# Nanobody mutations at the surface of an archaeal integrase

The surface covered by the binder, a 120-residue nanobody, was a mostly helical face of an archaeal integrase, together with an adjoining loop. It mixed charged side chains with small hydrophobic patches.

Target sequence: MIREFPEPLRSEVKRFLLERADRVRSEEARRNYLKVAKSLARLAGIRSLTELNRETYFRWKRVLVSEDISDFTLKAYTQYVKALIR

Starting nanobody: QVQLQESGGGLVQAGGSLRLSCAASGSTSLIIVMGWYRQAPGKQRELVAAISRRGRTLYANSVKGRFTISRDNAANTVYLQMNSLKPEDTAVYYCNVILKPSENHVEEYWGQGTQVTVSS

All structures and effects came from computer predictions, and none was measured. Each mutant was built on, and compared with, the best design so far, called the incumbent. Numbering is sequential along each chain and follows no antibody scheme. Residues belong to the nanobody unless marked as the target's.

## 1. S102N+E103P+E108T

In CDR3, S102 and E103 had no stable target contacts, while E108 formed salt bridges with target R59 and R62. The mutations pushed predicted binding downward, and the mutant could not be placed reliably. Threonine cannot balance the arginines' charge, and proline may have constrained the loop.

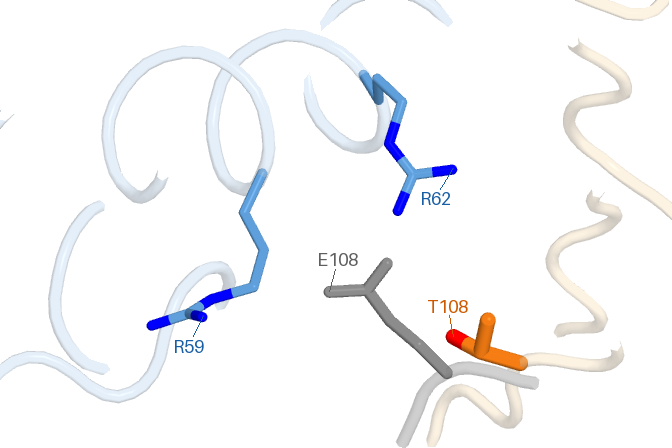
Position 108 (E108T) near target R59 and R62, with the old side chain gray, the new one orange and target residues blue. Dashes in these pictures mark polar contacts in a single prediction; the description keeps to bonds found in a majority of the models.

## 2. S102T+V106A

In CDR3, S102 made no lasting contact, and V106 rested against target A44 and R59. Relative to the incumbent, the pair was predicted to be detrimental to binding. Neither new residue engaged the target, and N104 lost target A41. Alanine was probably too short to support this edge of the interface.

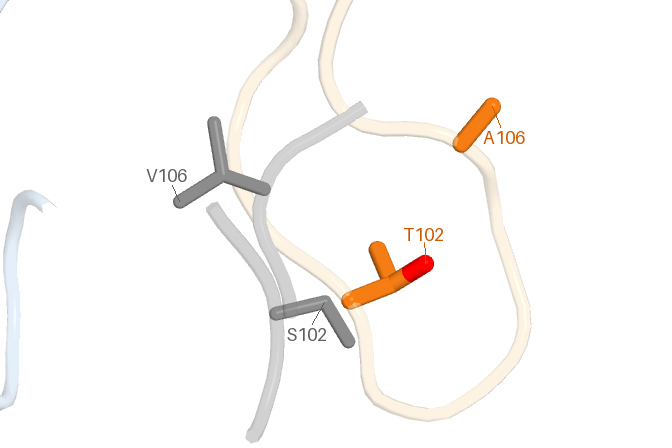
V106A and S102T, with the old binder overlaid on the new pose and no target residue close enough to draw.

## 3. S52T+E103W

S52 in CDR2 touched target S66, whereas E103 in CDR3 had no regular partner. The pair appeared beneficial to predicted binding, and this mutant became the incumbent. T52 added target V65, and W103 lay against target I2, E4 and R42. The extra methyl group and broad ring plausibly buried enough surface to outweigh contacts lost by N104 and V106.

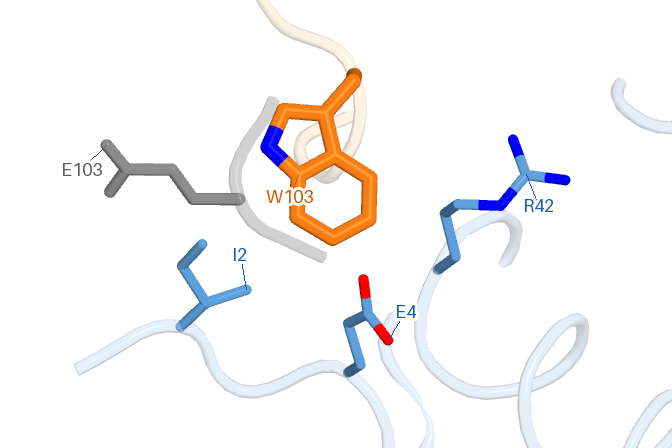
E103W beside target I2, E4 and R42, with the old binder overlaid on the new pose.

## 4. V33N+E107L

V33 in CDR1 leaned on target R62, and E107 in CDR3 had no consistent contact. The mutant showed improved binding in the model and was carried forward. N33 hydrogen-bonded to target S66 and to both the backbone and side chain of target R62, while the I32 backbone gained a bond to target S66. L107 stayed off the target, so the amide's ability to donate and accept hydrogen bonds was the likelier explanation, though it was not tested alone.

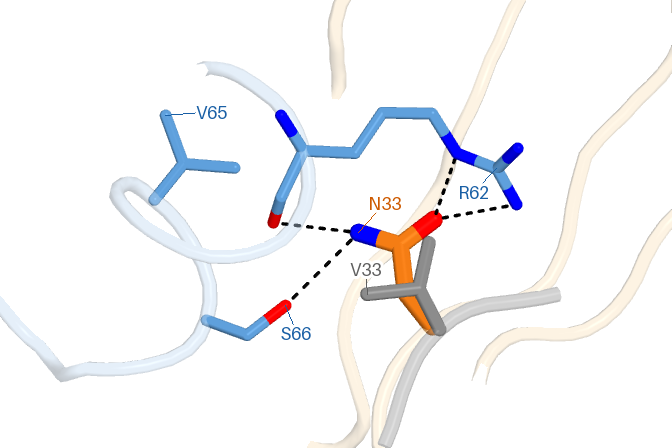
V33N with target R62, V65 and S66.

## 5. V106Y+E108D

In CDR3, V106 now sat against target L43 and V63, and E108 still paired with target R59 and R62. Predicted affinity was neither gained nor lost to any clear degree, and the incumbent stayed. Y106 kept the hydrophobic contacts and hydrogen-bonded to target E67, which also paired with K100. The shorter D108 held target R59 but released R62, so gains and losses may have cancelled.

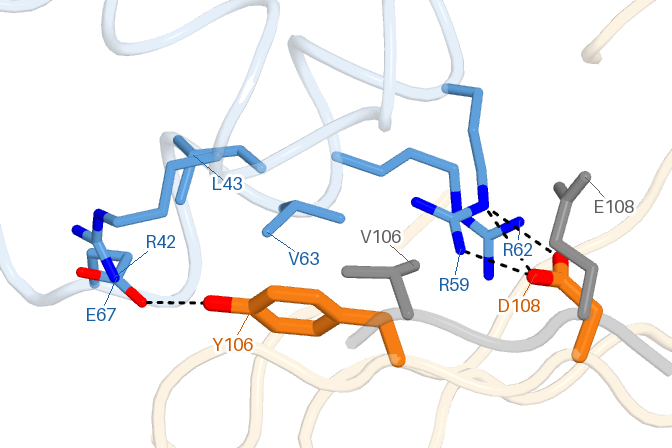
V106Y and E108D with target R42, L43, R59, R62, V63 and E67.

## 6. A50Q+R56K+N104F

In CDR2, A50 touched target R62, while R56 lay along target V65, hydrogen-bonded to the target I69 backbone and paired with target D71. N104 in CDR3 only grazed target I2 and R42. Together the mutations pushed predicted binding sharply downward, leaving no dependable pose. Glutamine may have crowded target R62, and lysine lacks arginine's spread of hydrogen-bond donors.

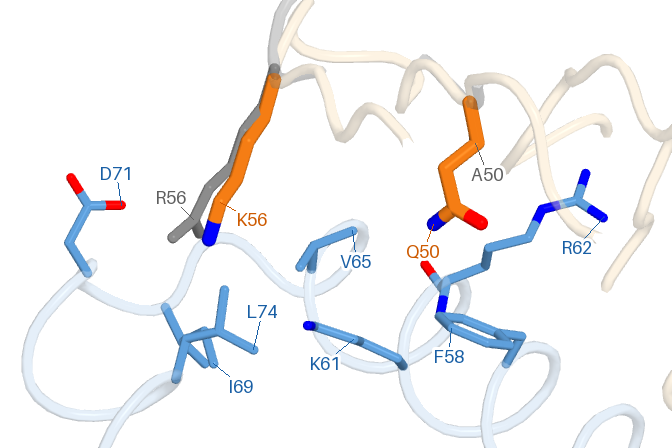
R56K and A50Q overlaid on the earlier pose, near target R62, V65, I69 and D71.

## 7. N33T+E108W

N33 in CDR1 hydrogen-bonded to target R62 and S66, and E108 in CDR3 bridged target R59 and R62. Against the incumbent, the pair was predicted to be strongly detrimental. T33 still touched target R62 and W108 touched target R59, but their polar bonds were gone, as was a salt bridge between framework R45 and target E55. Mere contact apparently could not replace polar pairing.

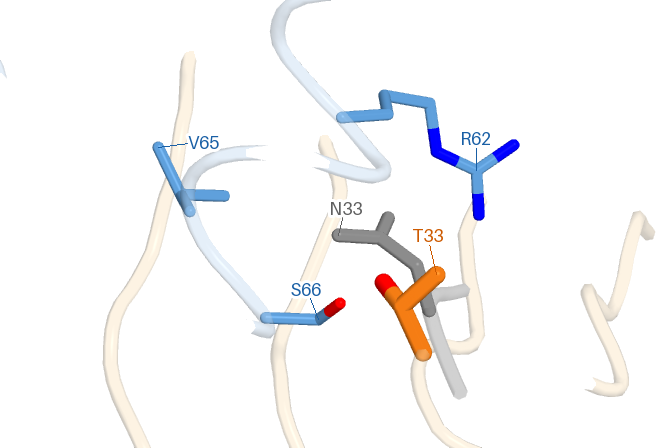
N33T with target R62, V65 and S66.

## 8. R56T+V106P

R56 tied CDR2 to target V65, I69 and D71, and V106 in CDR3 covered target L43 and V63. The pair appeared detrimental to modelled binding. P106 kept its predecessor's contacts and added a backbone hydrogen bond to target R59, but T56 disengaged and W103 lost target R42. Threonine probably lacked the reach and charge that target D71 called for.

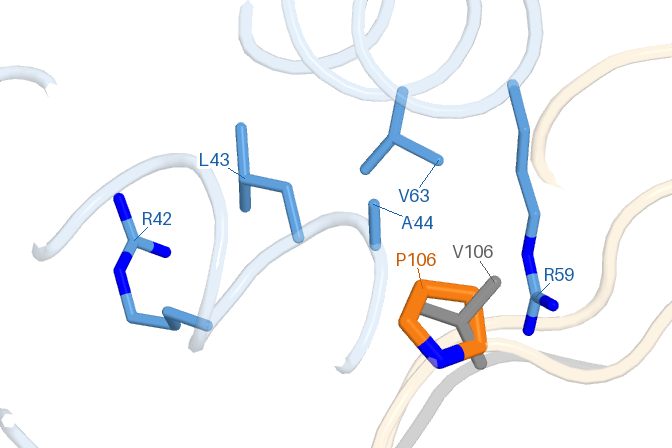
V106P with target R42, L43, A44, R59 and V63.

## 9. R54N+L58W+I98V

In CDR2, R54 paired with target D68, and L58 lay against target K61, R62 and V65. I98 in CDR3 contacted target R62 and V63. The mutant showed greatly reduced predicted binding and no trustworthy pose. The lost charge, crowding by tryptophan or a gap left by valine could each have contributed.

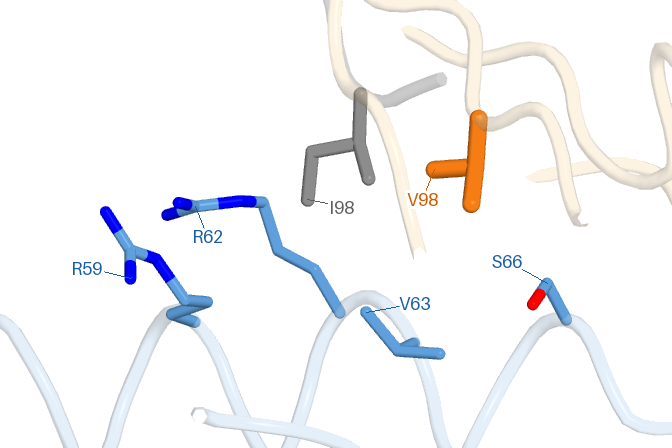
I98V with target R59, R62, V63 and S66.

## 10. G35W+R56V

G35 in CDR1 lay just within reach of target R62, and R56 in CDR2 engaged target V65, I69 and D71. As a result of the mutations, much predicted affinity was lost, and the binding mode became uncertain. Tryptophan probably did not fit the space beside glycine, and valine could not reproduce arginine's polar bonds.

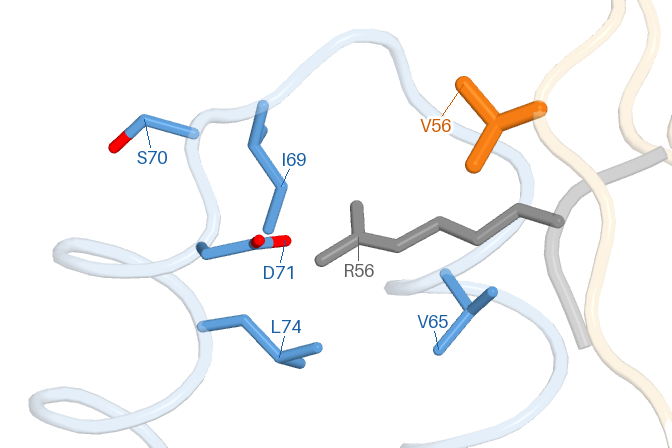
R56V with target V65, I69, S70, D71 and L74.

## 11. R56N+V106I

R56 in CDR2 held target V65, I69 and D71, while V106 in CDR3 met target L43 and V63. This pair pushed computed binding downward. I106 contacted target A44, R59 and V63, but N56 merely brushed target V65 and D68. A short, neutral side chain again seemed a poor substitute for arginine, even when polar.

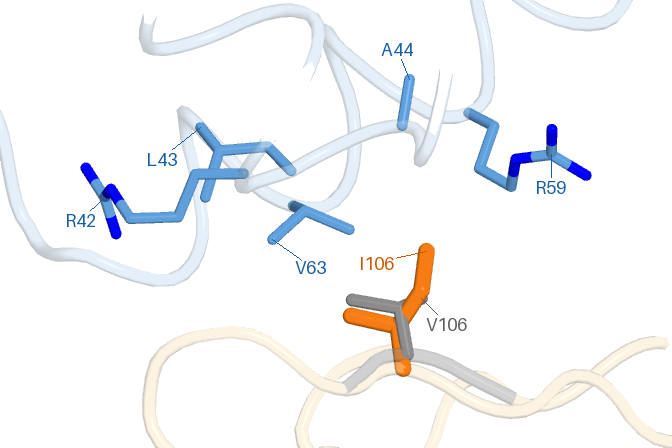
V106I with target R42, L43, A44, R59 and V63.

## 12. N96E+K100D

In CDR3, N96 hydrogen-bonded to target R62, and K100 touched target V63 while lying near the like-charged target R42. The mutations were predicted to be highly detrimental relative to the incumbent, and no credible pose emerged. Although acids might seem suited to nearby arginines, E96 may have been too long, and D100 may have repelled target E67.

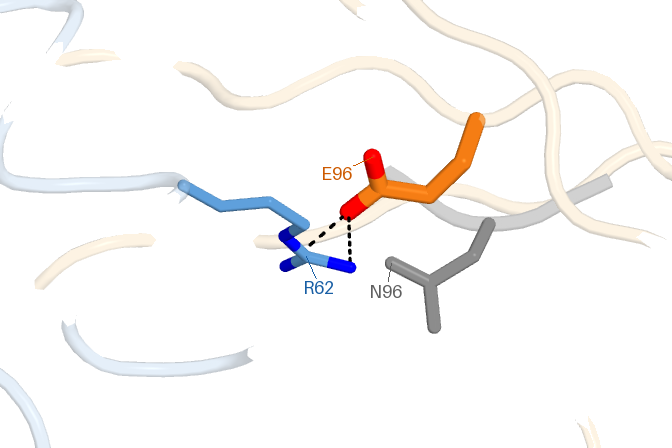
N96E beside target R62.

## 13. I32S+N33W+L58Q

In CDR1, I32 contacted target V63 and S66, and N33 bonded to target R62 and S66. L58 in CDR2 covered target K61, R62 and V65. The combination appeared severely detrimental to predicted binding, and the complex could not be modelled with confidence. It probably weakened hydrophobic contacts while forcing a bulky ring into the amide's hydrogen-bonding site.

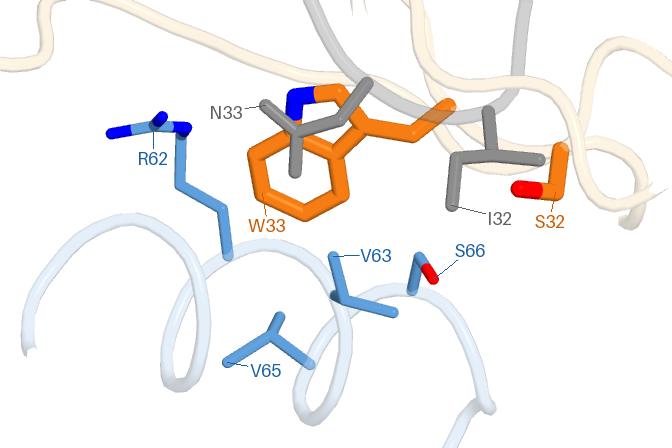
N33W and I32S with target R62, V63, V65 and S66.

## 14. I98L+W103F+E108K

Within CDR3, I98 contacted target R62 and V63, W103 rested on target R42, and E108 paired with target R59 and R62. The mutant showed much weaker predicted binding, without a reliable pose. Placing lysine beside these arginines was the most obvious liability, although the milder substitutions could also have mattered.

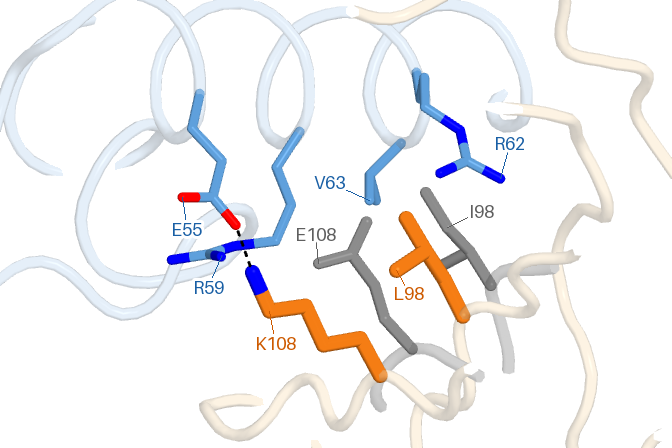
I98L and E108K with target E55, R59, R62 and V63.

## 15. G35S+N96D

G35 in CDR1 scarcely met target R62, to which N96 in CDR3 was hydrogen-bonded. With these mutations, predicted affinity fell steeply. Yet S35 hydrogen-bonded to target R62, and D96 formed a salt bridge with it. I32 and V106 lost target V63, but the contacts did not readily explain so large a drop. Burying an acid may have cost more than its salt bridge returned.

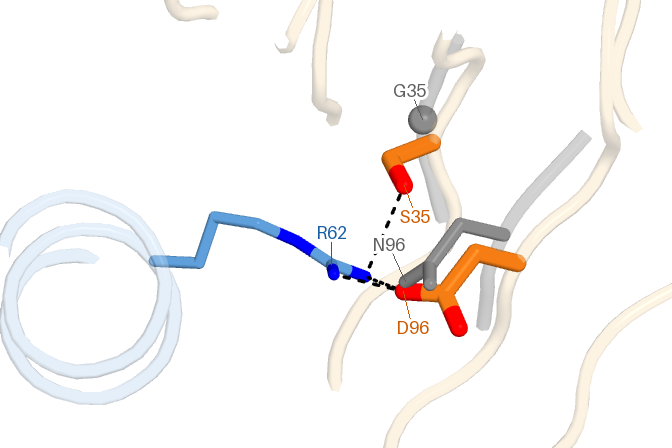
N96D and G35S beside target R62.

## 16. P101L+V106Y+E108D

In CDR3, P101 had no persistent contact, V106 touched target L43 and V63, and E108 bridged target R59 and R62. The mutations pushed predicted binding upward, making this mutant the incumbent. Y106 and D108 behaved as in mutant 5, K100 again paired with target E67, and the W103 backbone now hydrogen-bonded to target R42. P101L alone distinguished the two mutants, so it tipped the balance in this background. Since L101 stayed off the target, removing proline may have let the loop settle better.

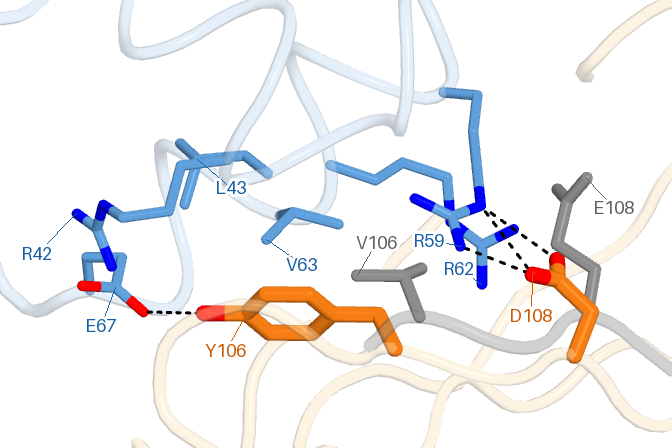
V106Y and E108D with target R42, L43, R59, R62, V63 and E67.

## 17. I32L+I98Y+Y106L

I32 in CDR1 touched target S66 and bonded to it through its backbone. In CDR3, I98 contacted target R59, R62 and V63, while Y106 met target L43, V63 and E67. Relative to the incumbent, the set was predicted to be very detrimental. L32 lost the backbone bond, and L106 retained only target V63. Y98 hydrogen-bonded to target R59, possibly displacing D108, which lost its salt bridge there.

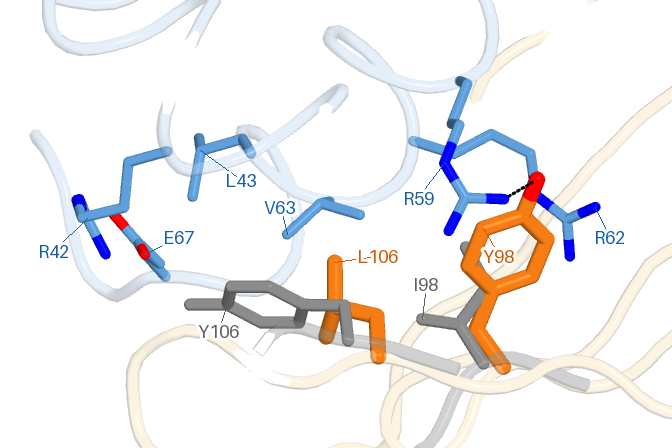
I98Y and Y106L with target R42, L43, R59, R62, V63 and E67.

## 18. A50R+Y106I

A50 in CDR2 sat against target R62, and Y106 in CDR3 covered target L43 and V63 while bonding to target E67. The pair appeared strongly detrimental to predicted binding, and the pose became unreliable. R50 probably brought bulk and like charge against target R62, while isoleucine lacked tyrosine's hydroxyl.

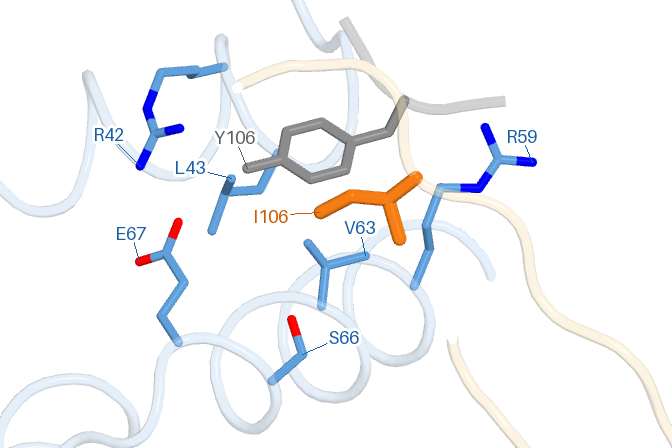
Y106I with target R42, L43, R59, V63, S66 and E67.

## 19. I32V+N104Q

I32 in CDR1 engaged target S66, and N104 in CDR3 lay at the fringe of target I2 and R42. The mutant showed essentially unchanged predicted binding, so the incumbent was kept. V32 preserved the contact and backbone bond with target S66, suggesting that a smaller branched side chain sufficed. Q104 reached target R42 without evident benefit.

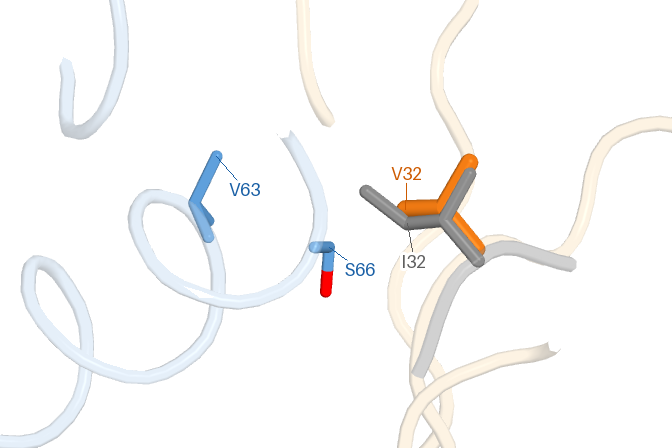
I32V with target V63 and S66.

## The resulting design and the target's preferences

Mutant 16 was the best overall, with a confidently modelled interface and far better predicted binding than the start. It carried V33N+S52T+P101L+E103W+V106Y+E107L+E108D.

Final nanobody: QVQLQESGGGLVQAGGSLRLSCAASGSTSLIINMGWYRQAPGKQRELVAAITRRGRTLYANSVKGRFTISRDNAANTVYLQMNSLKPEDTAVYYCNVILKLSWNHYLDYWGQGTQVTVSS

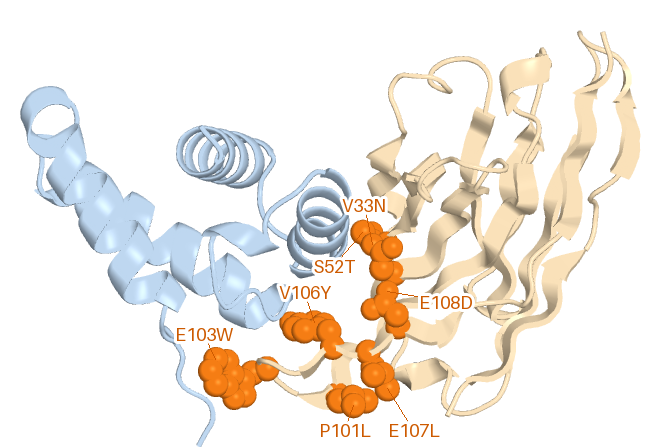
The final complex, with the target pale blue, the binder pale orange and side chains that differ from the start as orange spheres.

Because mutations were made in groups, most single-position preferences remained inferences. The predictions favored surrounding target R62 with neutral hydrogen-bonding groups (N33, Y37, N96), small residues (G35, A50) and aliphatic side chains (L47, L58, I98). Around that center they favored complementary charges: R54 and R56 for target D68 and D71, R45 for target E55, K100 for target E67, and an acid at 108 for target R59.

At the edges, the predictions favored a branched residue at 32 and threonine at 52 near target S66, along with tryptophan at 103 against target R42. Tyrosine at 106 suited target L43, V63 and E67, though it accompanied a gain only when leucine replaced proline at 101. The changes to avoid were those found only in mutants with weaker predicted binding: replacing R56, removing the acid at 108, making position 96 acidic, or crowding target R62 with bulk at 33, 35 or 50.